# Self-study: a nanobody against a YjgF-family protein

The target is a putative translation initiation inhibitor of the yjgF family, from Pseudomonadota.

Target sequence: MYLAGQIAEDTDQDITGQTREVLGHIDCLLKEANSNKAHLLSVQIYISDMIHFPGMNAVWDSWVAEDNTPPRATVEAKLANPACLVEIVVIAAQRS

Starting nanobody, numbered sequentially along the chain: EVQLLESGGGLVQPGGSLRLSCAASGRTDSIYIMAWFRQAPGKERELVSEINRSGKTYYADSVKGRFTISRDNSKNTLYLQMNSLKPEDTAVYYCNAFAKRGRPFEDYWGQGTLVTVSS

Computed backbone of the complex, before any changes:
Amino acid sequence: MYLAGQIAEDTDQDITGQTREVLGHIDCLLKEANSNKAHLLSVQIYISDMIHFPGMNAVWDSWVAEDNTPPRATVEAKLANPACLVEIVVIAAQRS
Amino acid sequence: EVQLLESGGGLVQPGGSLRLSCAASGRTDSIYIMAWFRQAPGKERELVSEINRSGKTYYADSVKGRFTISRDNSKNTLYLQMNSLKPEDTAVYYCNAFAKRGRPFEDYWGQGTLVTVSS
């Protein structure tokens, strides 16, 4: 299962807030597809500036499933909305 | 390897000020970003502020306008000036250094310094 890239709707938030909102969107979408974060296969993270890496990563580390740490790549990229600090694309296994 | 040592925590009344320091030693030339995090009892560790090599800074919304991050490159020391302190600022404050050594990035953490804001 491939999810579209997730971004925060409230881009007035700091990196912590935007990352929490994005991961919340992913939680909801995975649940709707009869999956969850323990079944993540691949994660691609885009941040608008490397200065956001420690804040994004702290939120990620508190969110990621204890028994499943998916492969993850994080890169700096110019995002389509300059107020968007983070975008996350995931691939997950579905439960049968 | 990078080693971080925080100091400057203590007890302060609401509205008061403190200045935290973090002395960095070891392979400090590899550090990209230094940051302050805090962890209140029963809560997750959260970002407070950060500064990169070029002096660009970033602040959590909860501390903007009250806290100022800075560094003294000659002393390899990171500072956090905390003004207008509130009870919700009570936490253990951690210094963090994000370093690149090849391909993975590495985080280094201090032991923490306690800040208590109460009357």

All structures and binding outcomes below are computed predictions, not measurements, and only experiments could confirm them.

## Trial 1: Phe98→Tyr

Q: The starting design is the first incumbent, the best design so far. Binder residue 98 lies in CDR3. How does the mutant Phe98→Tyr compare?

A: It is predicted to be beneficial, and it becomes the incumbent. Phe98 packs against the target's Phe53, on a helix. Tyr98 keeps that contact, adds packing on target Pro54 and forms a hydrogen bond with target Asn57. A likely reason is that tyrosine keeps the aromatic ring while its hydroxyl offers a polar partner to Asn57.

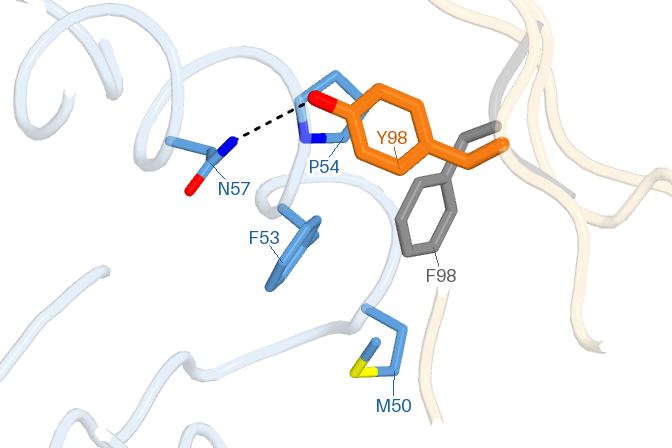
Close-up of Phe98→Tyr, with the old side chain in gray, the new one in orange and target residues Met50, Phe53, Pro54 and Asn57 in blue. These views use one predicted model apiece and draw its polar contacts as dashes; a bond that most other predictions lack is treated as absent in the text.

## Trial 2: Tyr98→His

Q: Histidine is also an aromatic side chain that can form hydrogen bonds, but it is smaller than tyrosine. What does Tyr98→His do in CDR3?

A: This mutant ranks far worse, so the incumbent stays. Tyr98 packs on target Phe53 and Pro54 and hydrogen-bonds to Asn57. With His98 the model settles on no reliable placement, so the new contacts cannot be read. Perhaps the smaller, more polar ring is a poorer match for the hydrophobic pair Phe53 and Pro54.

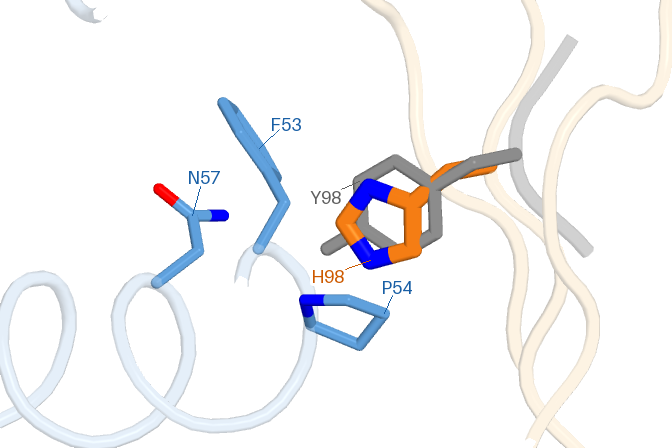
Close-up of Tyr98→His, with target residues Phe53, Pro54 and Asn57.

## Trial 3: Tyr32→Phe

Q: Binder residue 32 is in CDR1. The change Tyr32→Phe removes one hydroxyl and leaves the ring. What follows?

A: The mutant is expected to be a far weaker binder and is not carried forward. In the incumbent, Tyr32 packs on target Met50, at the start of the helix. Phe32 could in principle do the same, but the predicted complex is too uncertain to show whether it does. The contacts therefore give no explanation for so large a loss.

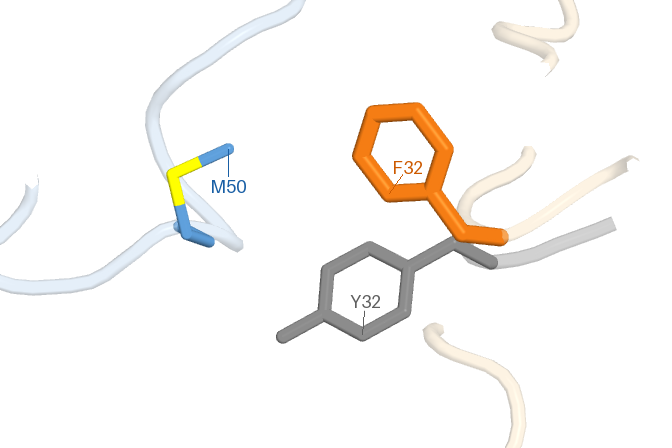
Close-up of Tyr32→Phe, with target residue Met50.

## Trial 4: Thr57→Ile + Tyr58→Lys + Phe105→Glu

Q: Two changes fall in CDR2, at binder residues 57 and 58, and one in CDR3, at 105. Together they bring in one apolar and two charged side chains. How does the mutant rank?

A: Far worse; the incumbent is kept. Thr57 only grazes target Ile51. Tyr58 does much more: it packs on target Asp14, Ile15, Ile51 and His52, and its side chain hydrogen-bonds to the backbone of Ile15. Phe105 packs on target Met50 and Phe53. No trustworthy placement emerges for the replacements. Putting charges where two aromatic rings met largely apolar residues may be costly, but the three changes cannot be separated.

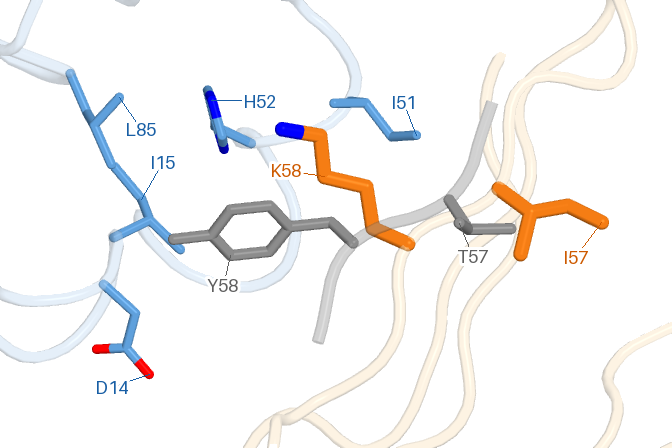
Close-up of Tyr58→Lys and Thr57→Ile, with target residues Asp14, Ile15, Ile51, His52 and Leu85.

## Trial 5: Tyr32→Phe + Ile33→Val + Arg103→Ile

Q: Tyr32→Phe returns, now with a slightly smaller neighbor in CDR1 and an apolar residue at 103 in CDR3. What is the outcome?

A: The mutant is predicted to be strongly beneficial and becomes the new incumbent. Phe32 packs on target Met50, as Tyr32 did. Ile33 touches target Pro54, whereas Val33 packs on both Ile51 and Pro54. Binder Ala35, itself unchanged, now also packs on Pro54. Residue 103 has no steady target contact before or after. The added apolar contact fits the gain, though no single change can claim it.

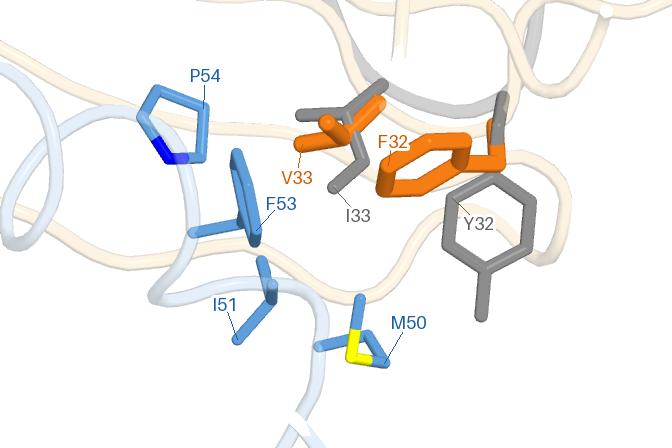
Close-up of Ile33→Val and Tyr32→Phe, with target residues Met50, Ile51, Phe53 and Pro54.

## Trial 6: Phe32→Tyr + Asn52→Ser + Tyr58→Asn

Q: One change restores the CDR1 tyrosine; the other two shorten side chains in CDR2. Does the mutant hold up?

A: It is predicted to be strongly deleterious, and the incumbent remains. Tyr32 still packs on target Met50, and Ser52 grazes target Ile51 much as Asn52 did. The clearest difference is at 58: Asn58 has only slight contact with Ile15, Ile51 and His52, and the hydrogen bond to the backbone of Ile15 is gone. Binder Glu50 loses its packing on Pro54, and Asp61 loses both its packing on Asp14 and its own backbone's hydrogen bond to that residue. The smaller Asn58 probably covers less of the target, but the blame may be shared.

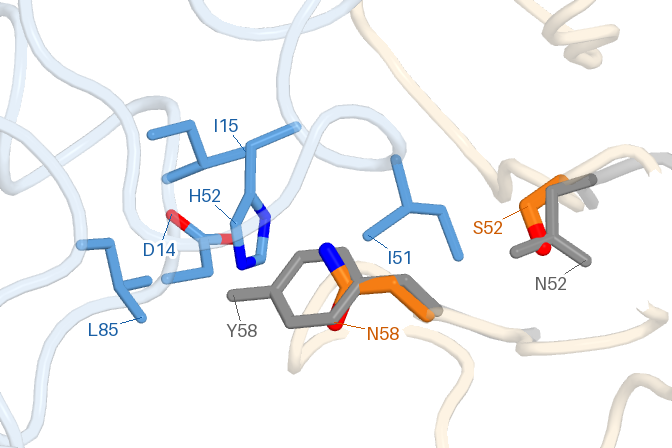
Close-up of Tyr58→Asn and Asn52→Ser, with target residues Asp14, Ile15, Ile51, His52 and Leu85.

## Trial 7: Tyr58→Arg

Q: Arginine is long, flexible and positively charged, and target Asp14 is nearby. How does Tyr58→Arg fare on its own?

A: It ranks far worse, leaving the incumbent in place. Tyr58 packs on Asp14, Ile15, Ile51 and His52 of the target and hydrogen-bonds to the backbone of Ile15. Arg58 has no dependable predicted position. A plausible reading is that possible attraction to Asp14 does not make up for losing an aromatic ring beside Ile15 and Ile51.

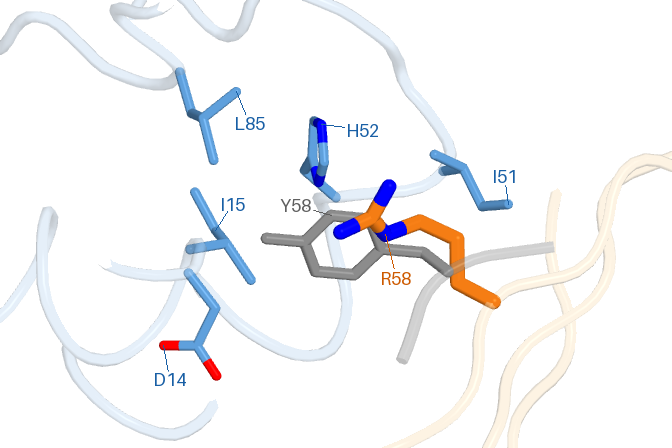
Close-up of Tyr58→Arg, with target residues Asp14, Ile15, Ile51, His52 and Leu85.

## Trial 8: Phe32→Tyr

Q: Here the CDR1 residue alone goes back to tyrosine, while Val33 and Ile103 stay. What happens?

A: The mutant is expected to be a far weaker binder, so Phe32 is retained. Phe32 packs on target Met50; the model gives no firm position for Tyr32. Since Tyr32→Phe also ranked far worse in the earlier background, the preference at 32 seems to depend on the surrounding sequence. The contacts do not show how.

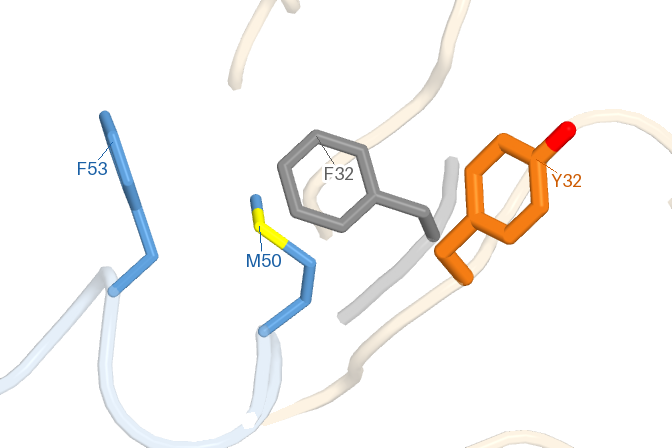
Close-up of Phe32→Tyr, with target residues Met50 and Phe53.

## Trial 9: Phe32→Tyr + Thr57→Val + Tyr98→Gln

Q: Three loops change at once: CDR1 at 32, CDR2 at 57 and CDR3 at 98, where a polar chain without a ring replaces tyrosine. What is predicted?

A: A strongly deleterious effect, and no new incumbent. Phe32 packs on target Met50, Thr57 lightly touches Ile51, and Tyr98 packs on Phe53, Pro54 and Asn57 while hydrogen-bonding to Asn57. None of the replacements is placed with confidence. Gln98 can still form hydrogen bonds but lacks the ring, which may matter beside Phe53. Phe32→Tyr is already harmful alone, so the share of the other two is unknown.

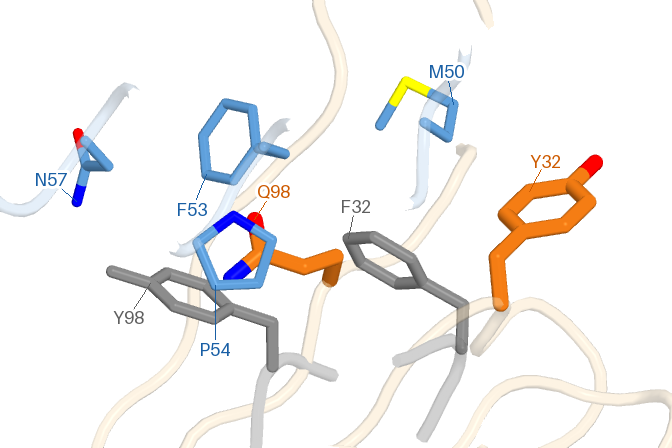
Close-up of Tyr98→Gln and Phe32→Tyr, with target residues Met50, Phe53, Pro54 and Asn57.

## Trial 10: Ile51→Leu + Tyr58→Phe + Asn96→Asp

Q: These are three modest swaps: one apolar residue for another in CDR2, a lost hydroxyl at 58, and a negative charge at 96 in CDR3. How does the mutant rank?

A: It ranks far worse and is set aside. Binder Ile51 slightly touches the target's own Ile51, and Asn96 does the same with Pro54. Tyr58 has the broad packing already described and the hydrogen bond to the backbone of Ile15. Phe58 has no hydroxyl to make that bond, a possible part of the loss. The predicted pose is too unsure to divide the blame.

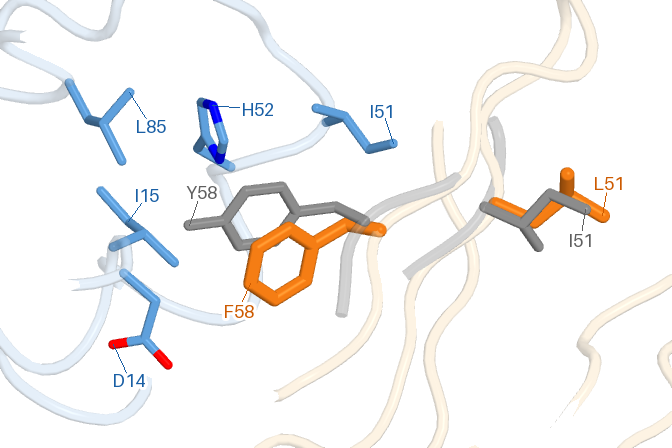
Close-up of Tyr58→Phe and Ile51→Leu, with target residues Asp14, Ile15, Ile51, His52 and Leu85.

## Trial 11: Asn96→Val

Q: Binder residue 96 sits at the start of CDR3. Asn96→Val trades a polar side chain for an apolar one of similar size. Does it matter?

A: Yes: the mutant is predicted to be strongly deleterious, and Asn96 stays. Asn96 has only a light touch on target Pro54, and Val96 has no lasting contact. The larger losses are elsewhere. Glu50's side chain no longer hydrogen-bonds to the backbone of target Gly55, and Asp61 loses its packing on Asp14 and its backbone's hydrogen bond to it. Asn96 may therefore matter mainly by supporting the binder's own loops.

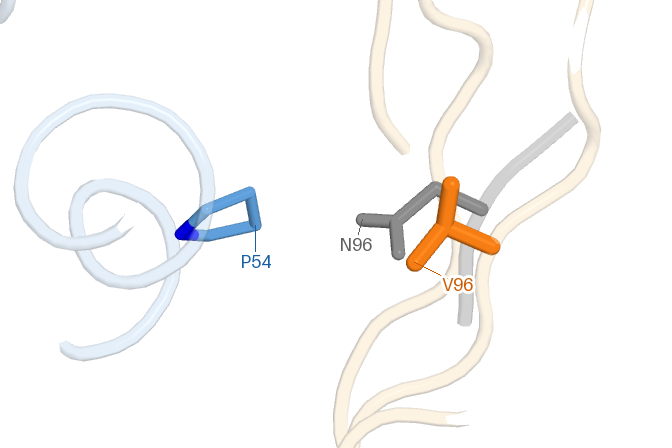
Close-up of Asn96→Val, with target residue Pro54.

## Trial 12: Tyr98→Phe

Q: This change undoes the one from the first trial, but in the present incumbent. Is the hydroxyl still important?

A: The mutant ranks far worse, so Tyr98 is kept. Tyr98 packs on target Phe53, Pro54 and Asn57 and hydrogen-bonds to Asn57. Phe98 keeps the ring but cannot make that side-chain hydrogen bond, which probably contributes to the loss. Its own placement is not predicted reliably.

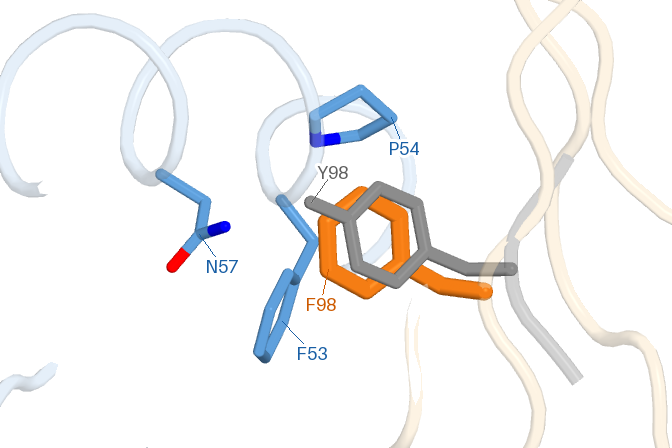
Close-up of Tyr98→Phe, with target residues Phe53, Pro54 and Asn57.

## Trial 13: Tyr58→Asn + Ile103→Arg + Glu106→Asp

Q: A CDR2 aromatic becomes a small polar residue, while two CDR3 positions change, one regaining its original arginine. What is the net effect?

A: It is predicted to be neutral, and the incumbent is not replaced. Asn58 only skims target Ile51 and His52, losing the contacts with Asp14 and Ile15, and Glu50 no longer packs on Pro54. Residues 103 and 106 have no steady target contact in either version. The contacts do not explain why these losses cost nothing here; the CDR3 changes might compensate, but that is untested.

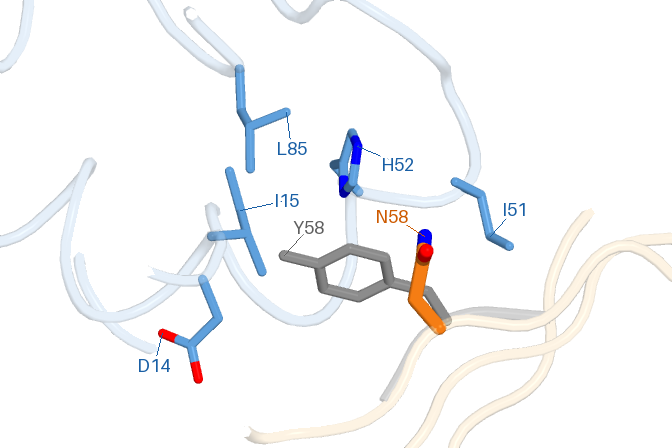
Close-up of Tyr58→Asn, with target residues Asp14, Ile15, Ile51, His52 and Leu85.

## Trial 14: Asp107→Ser

Q: Binder residue 107 is near the end of CDR3. Asp107→Ser replaces a negative charge with a small neutral side chain. What does it do?

A: The mutant is expected to be a stronger binder and becomes the incumbent. Neither Asp107 nor Ser107 has a steady contact with the target, so the interface offers no direct reason. Removing the charge may suit the loop itself, but this is only a guess.

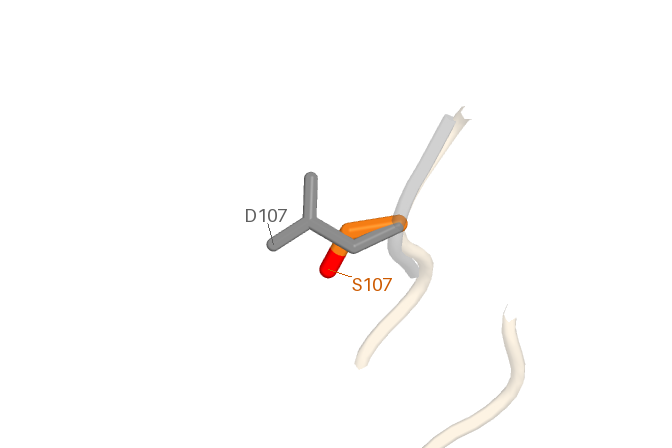
Close-up of Asp107→Ser, with no target residue close enough to be drawn.

## Trial 15: Tyr98→Phe

Q: The same change at 98 is now made beside Ser107. Does the new background alter the result?

A: No. The mutant again ranks far worse, and the incumbent holds. This time Phe98 is placed clearly: it packs on target Phe53, Pro54 and Asn57, but the hydrogen bond to Asn57 is gone. With packing preserved, the missing polar contact is the likeliest visible cause.

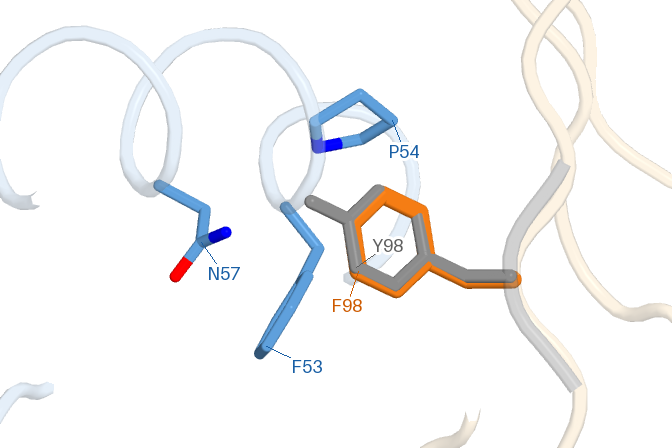
Close-up of Tyr98→Phe, with target residues Phe53, Pro54 and Asn57.

## Trial 16: Asn52→Thr + Tyr58→Asn + Arg101→Glu

Q: Two CDR2 changes are joined by a charge reversal at 101 in CDR3. Where does the mutant rank?

A: It ranks worse than the incumbent, which stays. Thr52 packs on target Ile51, where Asn52 had only a light touch, and binder Lys56 gains packing on Asp49. Asn58, however, packs on Ile51 alone, without Tyr58's wider contacts or its hydrogen bond to the backbone of Ile15. Residue 101 has no steady contact either way. The smaller side chain at 58 may outweigh the gains, though the changes were not separated.

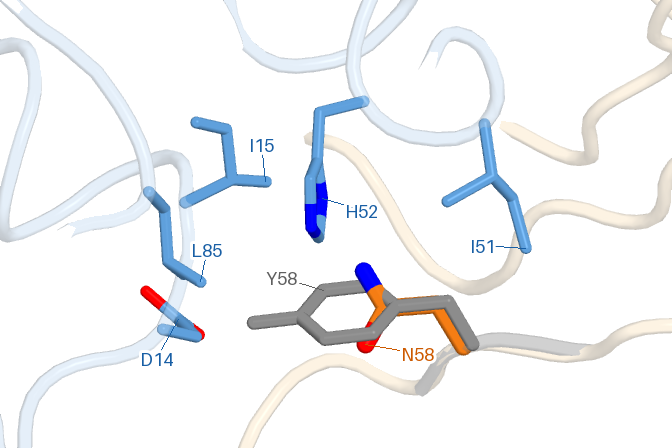
Close-up of Tyr58→Asn, with target residues Asp14, Ile15, Ile51, His52 and Leu85.

## Trial 17: Lys56→Tyr + Thr57→Asn + Tyr98→Phe

Q: A charged CDR2 residue becomes aromatic, its neighbor becomes asparagine, and 98 loses its hydroxyl. What is the prediction?

A: Strongly deleterious; nothing is carried forward. Lys56 forms a salt bridge with target Asp49 and packs on Ile51. Tyr56 has no positive charge to keep that salt bridge. Tyr98→Phe is harmful by itself in this background, so the mutant cannot show how much the CDR2 changes add. The model finds no settled pose for the new side chains.

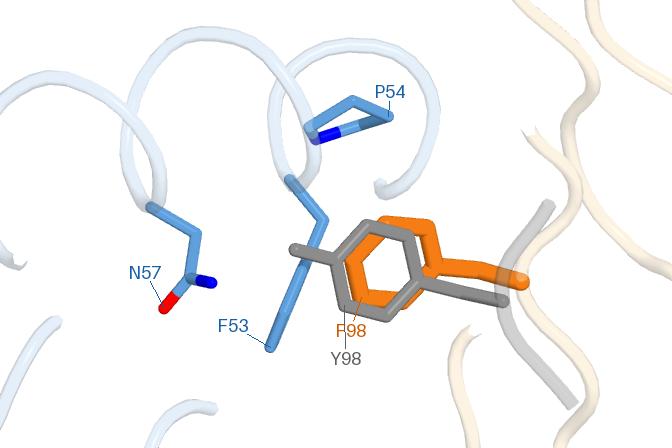
Close-up of Tyr98→Phe, with target residues Phe53, Pro54 and Asn57.

## Trial 18: Tyr58→Asn + Lys100→Phe + Phe105→Leu

Q: CDR3 gains an aromatic residue at 100 and loses one at 105, while 58 becomes asparagine again. How do these balance?

A: The mutant is predicted to be deleterious, and the incumbent remains. Phe100 newly packs on target Met50. Leu105 keeps Phe53 but gives up Met50, which Phe105 also covered. Asn58 barely reaches Ile51 and His52, and Asp61 loses its packing on Asp14. The new contact at 100 seems not to repay the losses, whose individual costs are unknown.

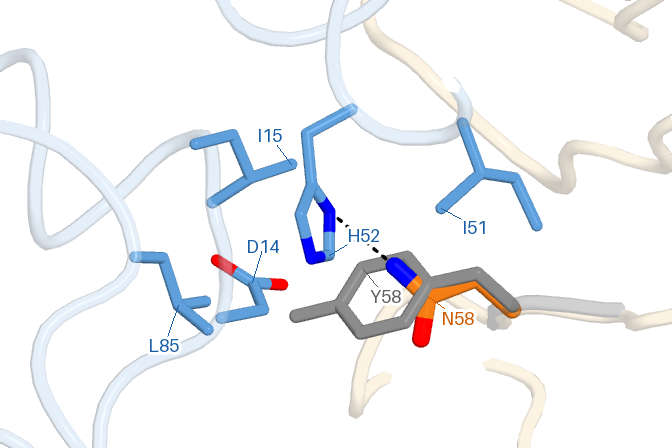
Close-up of Tyr58→Asn, with target residues Asp14, Ile15, Ile51, His52 and Leu85.

## Trial 19: Tyr58→Asn

Q: Finally the CDR2 change is made alone. What does asparagine do at 58?

A: It ranks worse, and the incumbent keeps Tyr58. Asn58 has only faint contact with target Ile15, Ile51 and His52, and the hydrogen bond to the backbone of Ile15 is lost. Asparagine is smaller and has no aromatic ring, which probably explains the thinner packing.

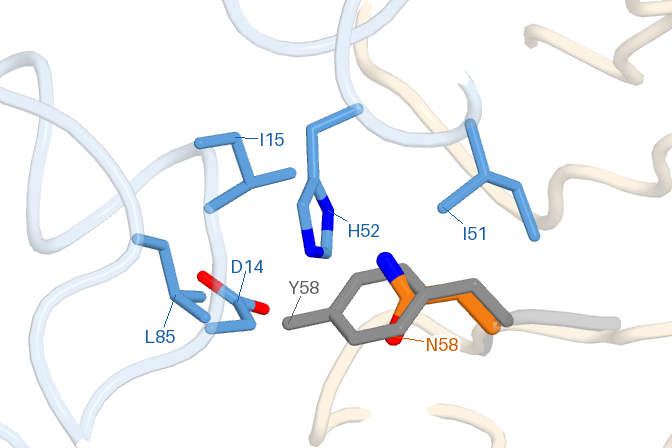
Close-up of Tyr58→Asn, with target residues Asp14, Ile15, Ile51, His52 and Leu85.

## The best design

The overall best is the mutant from trial 14. It carries Tyr32→Phe, Ile33→Val, Phe98→Tyr, Arg103→Ile and Asp107→Ser, and is predicted to be a far stronger binder than the starting design.

Final sequence: EVQLLESGGGLVQPGGSLRLSCAASGRTDSIFVMAWFRQAPGKERELVSEINRSGKTYYADSVKGRFTISRDNSKNTLYLQMNSLKPEDTAVYYCNAYAKRGIPFESYWGQGTLVTVSS

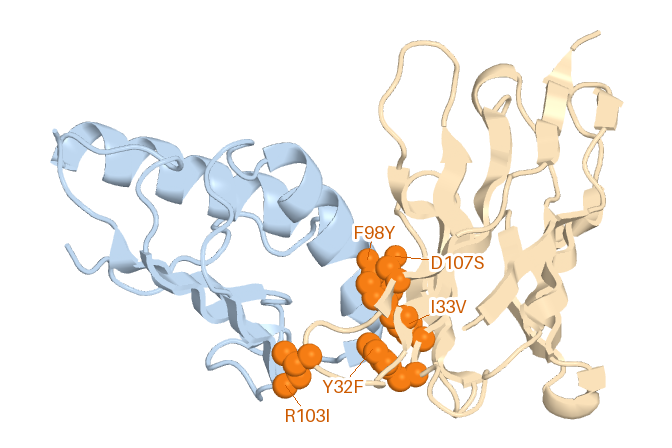
The whole final complex, with the target in pale blue, the binder in pale orange and the side chains that differ from the start as orange spheres.

## What this target wants from a binder

Q: Which binder positions carry the interface, and what does each need?

A: The predictions favor an aromatic side chain with a hydroxyl at 98: tyrosine packs on target Phe53 and Pro54 and hydrogen-bonds to Asn57. Phenylalanine and histidine each ranked far worse when tested alone against it. Position 58 also favors tyrosine, which spans target Asp14, Ile15, Ile51 and His52. Arginine alone was far worse and asparagine alone worse, although one combination containing Asn58 came out neutral.

In CDR1, Phe32 and Val33 suit the apolar surface of Met50, Ile51 and Pro54. Phe32 is favored only in the later background, so it is best considered together with its neighbors. Phe105 covers Met50 and Phe53, and Lys56 pairs with Asp49; both look worth keeping, but neither was changed alone.

Q: What should be avoided?

A: The predictions speak against replacing Tyr58 with arginine, and against removing the ring or the hydroxyl at 98. They also advise against valine at 96, even though Asn96 hardly meets the target. Finally, a residue without target contact is not necessarily unimportant: Asp107→Ser is predicted to help, for reasons the interface does not reveal.